# Fitting a minibinder to a haem-binding domain

How does a small protein grip a surface that mixes exposed backbone, greasy side chains and charged groups? Polar atoms taken out of water need new partners, while nonpolar ones need a close fit. That was the problem posed by our target, a cytochrome c-552/DMSO reductase-like haem-binding domain-containing protein from Pseudomonadota. Nothing here was measured: every structure and outcome is a computational prediction.

The target sequence: MQAAYDANNLYVRLTFKAPTGGFDHSDKDNEVKVNMMFPNDKVPMGDQVGCWASCHEDSKGMPKGKDKTKYVTAGAMDLMQWASGGKSADGFVADKRNMTGGKAGATAEGAKNGDTYTVTFTRKLAGNAVLAAGKAVPFGIAIHADNAAGRFHHVSFGHTIGLGADGDVKAAKQ

The starting binder, 79 residues long: QHIELVAIDEDDPVMDKSTKAFIKILLDYHDGKISKKEGRRQFKKAIKELAKNAKKQNSEDLKSLVKRMKKILKKVFDN

Co-folded model of the target and the binder:
Amino acid sequence: MQAAYDANNLYVRLTFKAPTGGFDHSDKDNEVKVNMMFPNDKVPMGDQVGCWASCHEDSKGMPKGKDKTKYVTAGAMDLMQWASGGKSADGFVADKRNMTGGKAGATAEGAKNGDTYTVTFTRKLAGNAVLAAGKAVPFGIAIHADNAAGRFHHVSFGHTIGLGADGDVKAAKQ
Amino acid sequence: QHIELVAIDEDDPVMDKSTKAFIKILLDYHDGKISKKEGRRQFKKAIKELAKNAKKQNSEDLKSLVKRMKKILKKVFDN
């Protein structure tokens, strides 16, 4: 993972190996989907464990089928997605997961070269999560690829990006 | 810069139970329902239980989750 920022935007590049599950990722049911989420300061534990704890806050109401309105009970998260079918999303998570209407103006591009995916996200510093130079910000990653018909995904826990600050990832000033 | 991702299968009963337990402890601590000391005790216990299952099942995914939860224990409860 590499990050950079300027006066207006955060730029994130994710590089990862192609999933090994033997699925055809050109199939609409087996797309590789890469998500990033940025909790605002009102999301419970967002500064400690990222968005994962909040997305599973209602453990008995964890999203099964269409009941995704239980993702967070307070605050909001910026959501950005890239899918291998060529779609991108600029959304947000609150009482629902919304794949449109994002405040961060997120864009995404992705490619596969050999066995390696590269996904580049661009978002404004402004959003539900307000990013700024001199701050470290929590974020979450979720990659949904292998066994995509199930509830299998690869997720991050408790990571930060530093914008001219310390963090697990240090964003380069542009 | 390397971000280690953890494989989560929510259809796996051990993962489902363990993740719910970790989330509940973190939120109970955040909400002031348990002290930091009690939160640490419960989180350590939940890690120990998950580690037993990881060994019993010889699961690399469960072992990775144990490793990550130990880091969260230090960050949240051992500051």

The binder met the target with an N-terminal loop and its first and third helices. Each candidate was made from, and compared with, the best design so far, which we will call the parent sequence.

## Candidate 1

V6R and D11Q on the binder: predicted binding went sharply down against the parent sequence. Binder V6 had formed a backbone hydrogen bond with target V155 and rested against F157, while binder D11 only grazed the target. A long, charged arginine may have suited that nonpolar spot poorly, but the candidate could not be placed reliably, so its contacts offered no explanation.

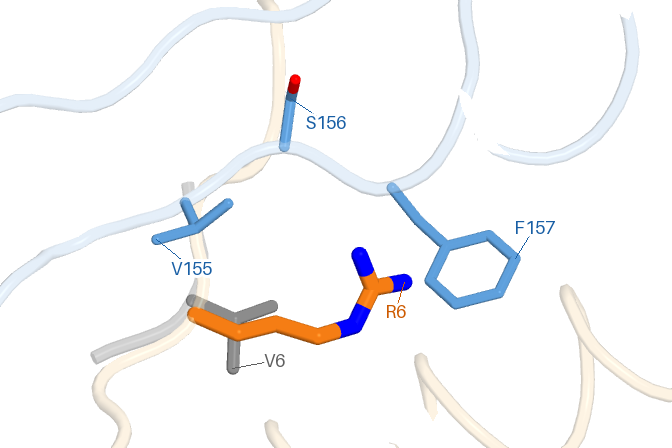
V6R beside target V155, S156 and F157, with the old side chain gray, the new one orange and target residues blue. Here and below, any dashes link polar atoms that lie close in one sampled model; only those that persist from model to model count as bonds in the text.

## Candidate 2

The computed verdict on I3E and V76F was greatly reduced binding. Binder I3 had nestled among target M1, F139, H159 and V169, and V76, in the third helix, had met target M45 and Q48. Burying a carboxylate is costly, and phenylalanine needs more room than valine. Either could have mattered, but again no trustworthy bound structure emerged.

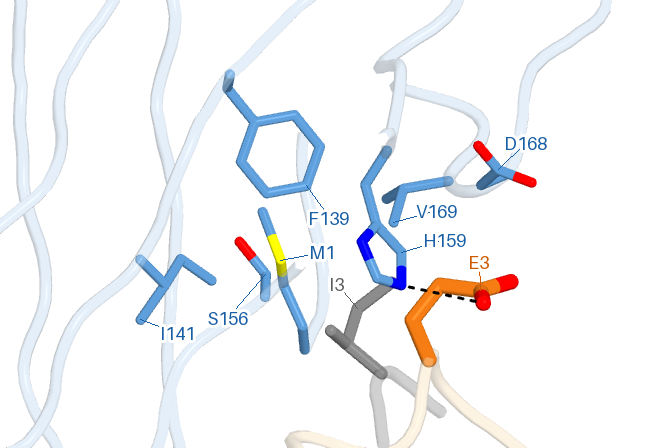
I3E among target M1, F139, I141, H159 and V169.

## Candidate 3

Relative to the parent sequence, I3G, E10A, I23V and R68Y made a much poorer predicted binder. Glycine gave up the packing at binder position 3, and alanine lost E10's salt bridge to target R151 and its hydrogen bonds. In the helices, binder V23 traded target W52 and A53 for M62, and Y68 bonded to the backbone of target F157 instead of to H159. These losses probably added up.

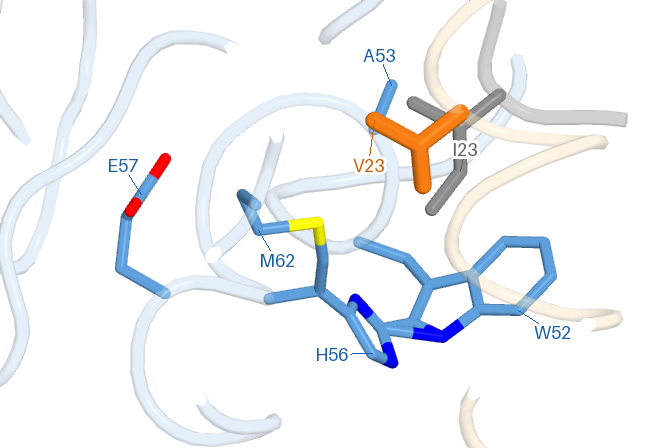
I23V near target W52, A53, H56 and M62.

## Candidate 4

Introduced into the binder, L5P, I8A, I23V and R68W compromised the predicted affinity. Binder L5 had reached target I141, I143 and S156, whereas proline kept only H154 and V155. Binder A8 retained its backbone bond to target H153, V23 lost target A53, and W68 gained target W52 but lost the bond to H159. The short, rigid proline was one plausible cause.

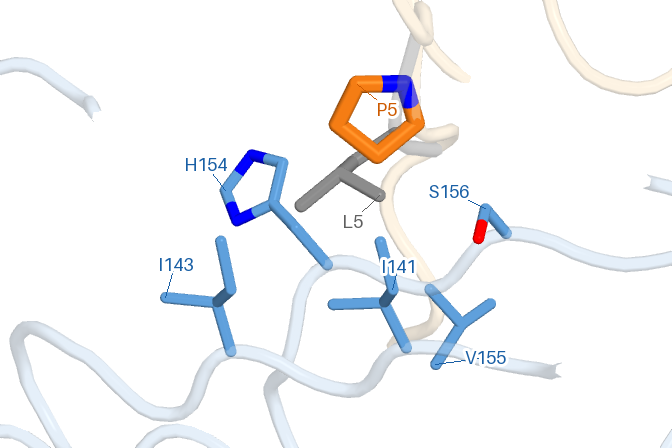
L5P against target I141, I143, H154, V155 and S156.

## Candidate 5

On the matter of Q1L, V6T, E10D and D16A, predicted binding was essentially unaffected. Binder L1 and T6 kept their backbone bonds to target M1 and V155, D10 preserved the salt bridge to target R151, and position 16 stayed out of contact. Threonine's valine-like branching and aspartate's charge may explain the tolerance. The starting design remained the parent sequence.

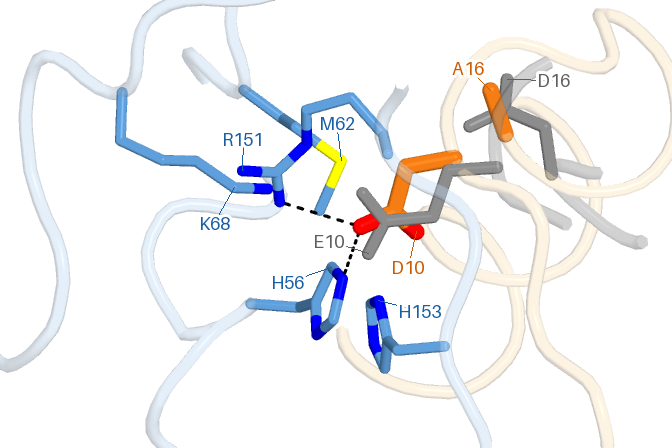
E10D and D16A with target H56, M62, R151 and H153.

## Candidate 6

D16M and T19I on the binder: predicted binding went up. In the first helix, isoleucine lay against target W52 as threonine had, and methionine brushed W52 and H56, where aspartate had made no lasting contact. Binder I8 and L27 also gained target V155 and P44, respectively. More nonpolar surface beside the tryptophan probably helped, though neither edit was tested alone. Both entered the parent sequence.

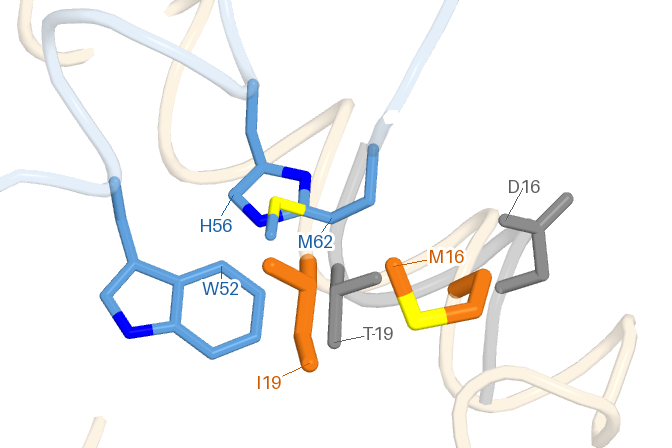
T19I and D16M near target W52, H56 and M62.

## Candidate 7

The verdict on Q1M, V6L, L26Y and L65V was a steep drop in predicted binding. Binder M1 and L6 kept their backbone bonds, while V65 lost a faint touch on target F157. Binder Y26 held target M45 and added Q48, but nearby binder L27 and H30 lost target P44 and M45, respectively. The ring may have disturbed that helix's fit.

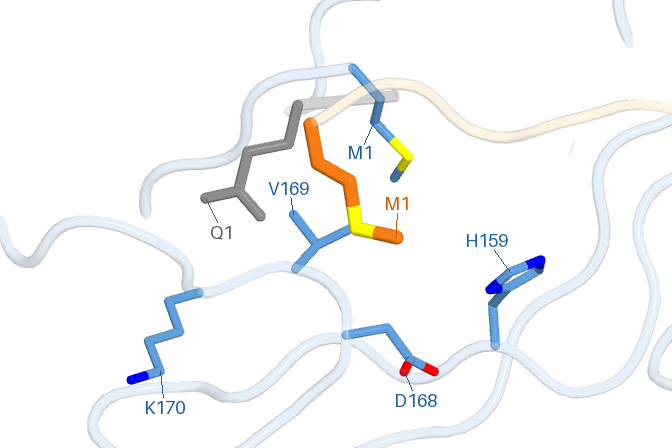
Q1M beside target M1, D168, V169 and K170.

## Candidate 8

Relative to the parent sequence, Q1S, K48R, K52R and Q57R made a better predicted binder. Binder S1 kept glutamine's backbone bond to target M1 and its contact with V169. The arginines, like the residues they replaced in the second helix, stayed off the interface. Binder E10 and L27 picked up target W52 and H56, respectively, but the edited residues' contacts did not explain the gain. All four edits were carried forward.

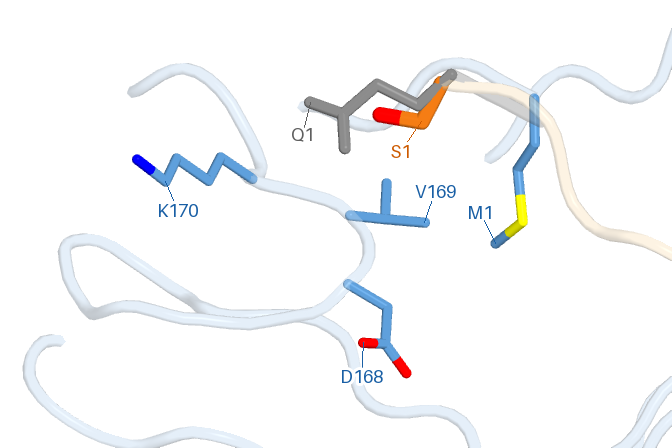
Q1S beside target M1, D168, V169 and K170.

## Candidate 9

Introduced together, I3V, E4K, D9L and L26Y severely compromised the predicted affinity. Binder V3, one carbon smaller, lost target F139 and V169. Binder K4 only skimmed the surface, L9 still met target F152, and Y26 added a hydrogen bond to the backbone of target P44. Binder E10 also lost its salt bridge. An underfilled pocket at position 3 would fit the glycine result too.

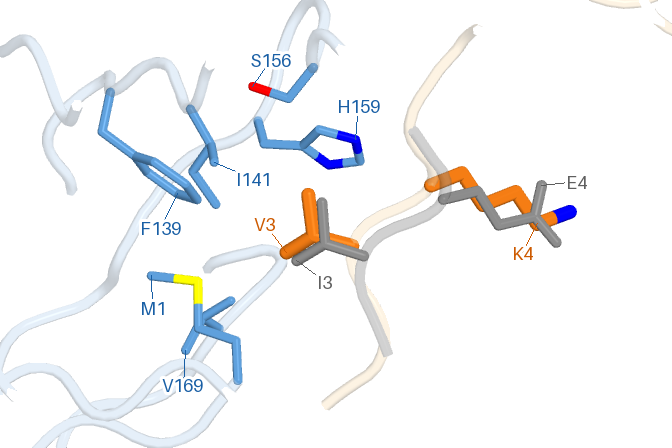
I3V and E4K near target M1, F139, I141, H159 and V169.

## Candidate 10

As for L5I, I8L, E10I and D31Y, predicted binding suffered. Binder I5 no longer reached target I143, and I10 could form no salt bridge with target R151 and also lost the backbone bond there. Binder L8 kept isoleucine's contacts, while Y31 made only a glancing contact with target P44. Extra hydrophobicity apparently could not replace shape and charge.

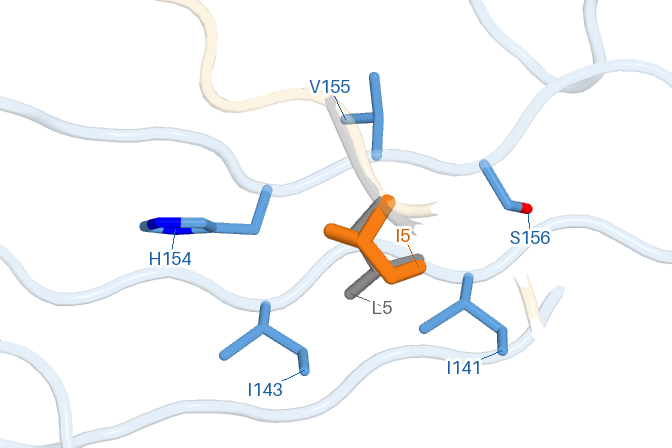
L5I against target I141, I143, H154, V155 and S156.

## Candidate 11

D11G, S18F, R68Q and I72L on the binder: predicted binding stayed about level. Binder G11 and F18 lay clear of the target, and L72 shifted from target Q48 to V49. Binder Q68 gave up arginine's hydrogen bond to the backbone of target F157 and its contact with H159, suggesting that these were dispensable here. The parent sequence stood.

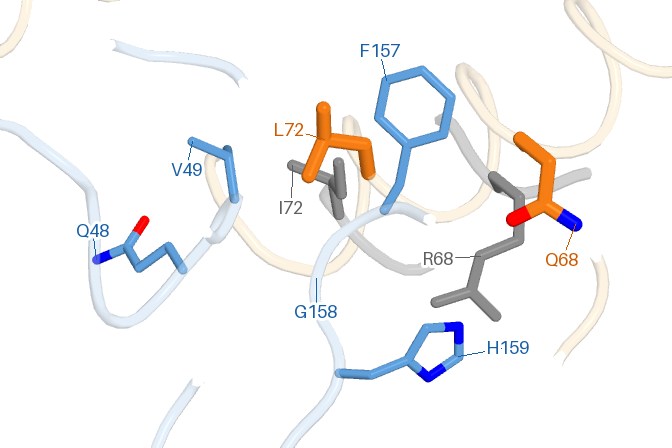
I72L and R68Q near target Q48, V49, F157 and H159.

## Candidate 12

The verdict on A7Q, N53H, D61N and K67R was improved predicted binding. Binder Q7 kept alanine's contact with target H154, lost F152, and gained a hydrogen bond to the backbone of R151, just as binder E10 lost its own. The other edited positions stayed off the interface. Glutamine's reach and polar amide may have helped, although it was never tested alone. This candidate became the parent sequence.

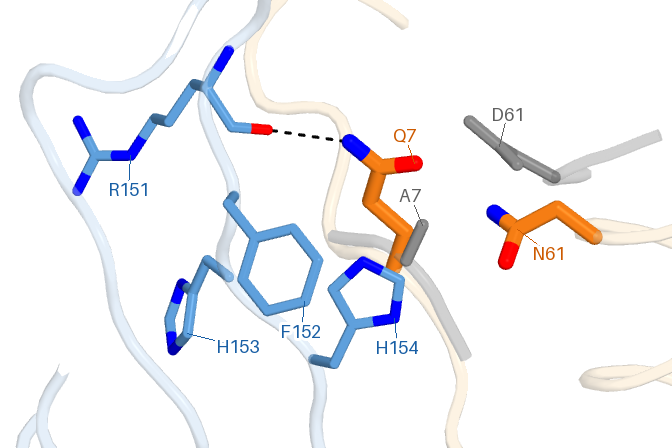
A7Q beside target R151, F152, H153 and H154.

## Candidate 13

Relative to the parent sequence, I8A, L27I, R68Y and I72V made a poorer predicted binder. Binder A8 kept its backbone bond but lost target V155, I27 slipped off target P44 and loosened on M45, and V72 only grazed target Q48. Binder Y68 still bonded to the target backbone but lost H159. Looser packing in several places was the likely cost.

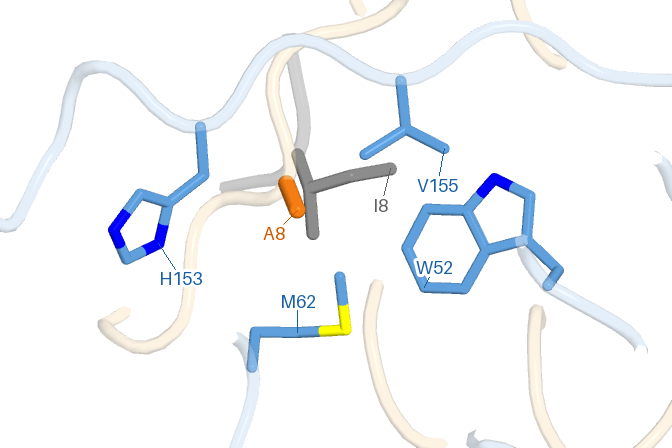
I8A near target W52, H153 and V155.

## Candidate 14

Introduced into the binder, S1P, E10I, L26R and L27Y left the predicted affinity badly compromised. Binder P1 and Y27 kept the old contacts, and R26 exceeded leucine's by reaching target Q48 and forming a salt bridge with D47. However, binder I10 lost the bridge to target R151, and H30 came away from target M45. The new ion pair apparently could not compensate.

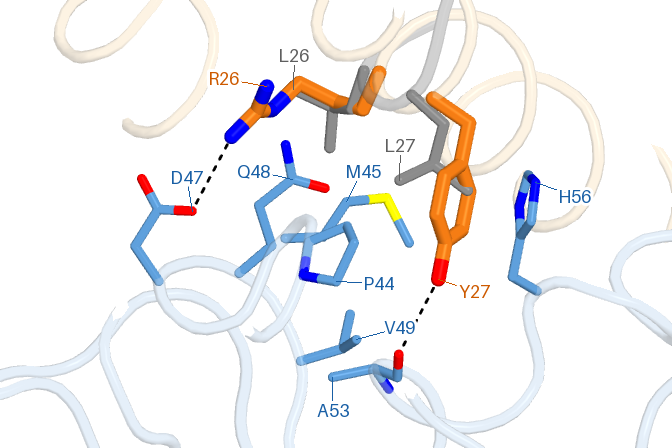
L27Y and L26R near target P44, M45, D47 and Q48.

## Candidate 15

On the matter of V6A and L26D, predicted binding suffered heavily. Binder A6 still met target V155 and F157, and D26 still met target M45, but binder I23 and L27 lost target V49 and P44, respectively. Alanine offers less surface than valine, and aspartate puts a charge against methionine, so the same partners may have concealed a poorer match.

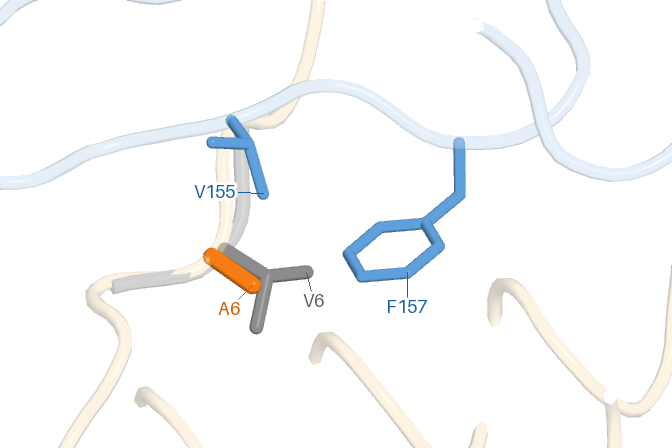
V6A beside target V155 and F157.

## What this target wants

The best design overall was candidate 12, predicted to bind far better than the start, with a confidently modelled interface. It carried Q1S, A7Q, D16M, T19I, K48R, K52R, N53H, Q57R, D61N and K67R.

Its sequence: SHIELVQIDEDDPVMMKSIKAFIKILLDYHDGKISKKEGRRQFKKAIRELARHAKKRNSENLKSLVRRMKKILKKVFDN

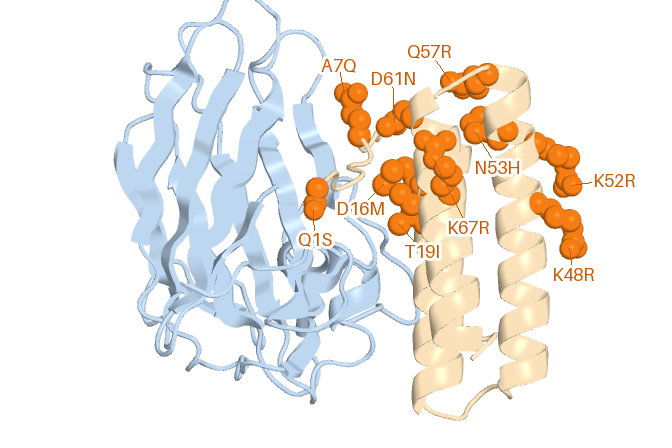
The final complex, with the target pale blue, the binder pale orange and side chains that differ from the start as orange spheres.

Because edits always came in groups, these preferences are inferences. The predictions favor a binder loop whose backbone pairs with target H153 and V155, anchored by isoleucine at 3, leucine at 5 and isoleucine at 8. They favor a small branched residue, valine or threonine, at binder position 6, glutamine at 7, and an acidic side chain at 10 for target R151.

On the binder's helices, they favor nonpolar residues at 16 and 19 near target W52, isoleucine at 23, and leucines at 26 and 27 over target M45 and P44. Position 68 accepted arginine or glutamine, and 72 isoleucine or leucine.

The predictions argue against shrinking the loop's hydrophobic anchors, removing the charge at 10, or placing an aromatic ring at 68. They also disfavor replacing binder L26: every candidate with a ring or a charge there fared far worse, even when that residue gained contacts.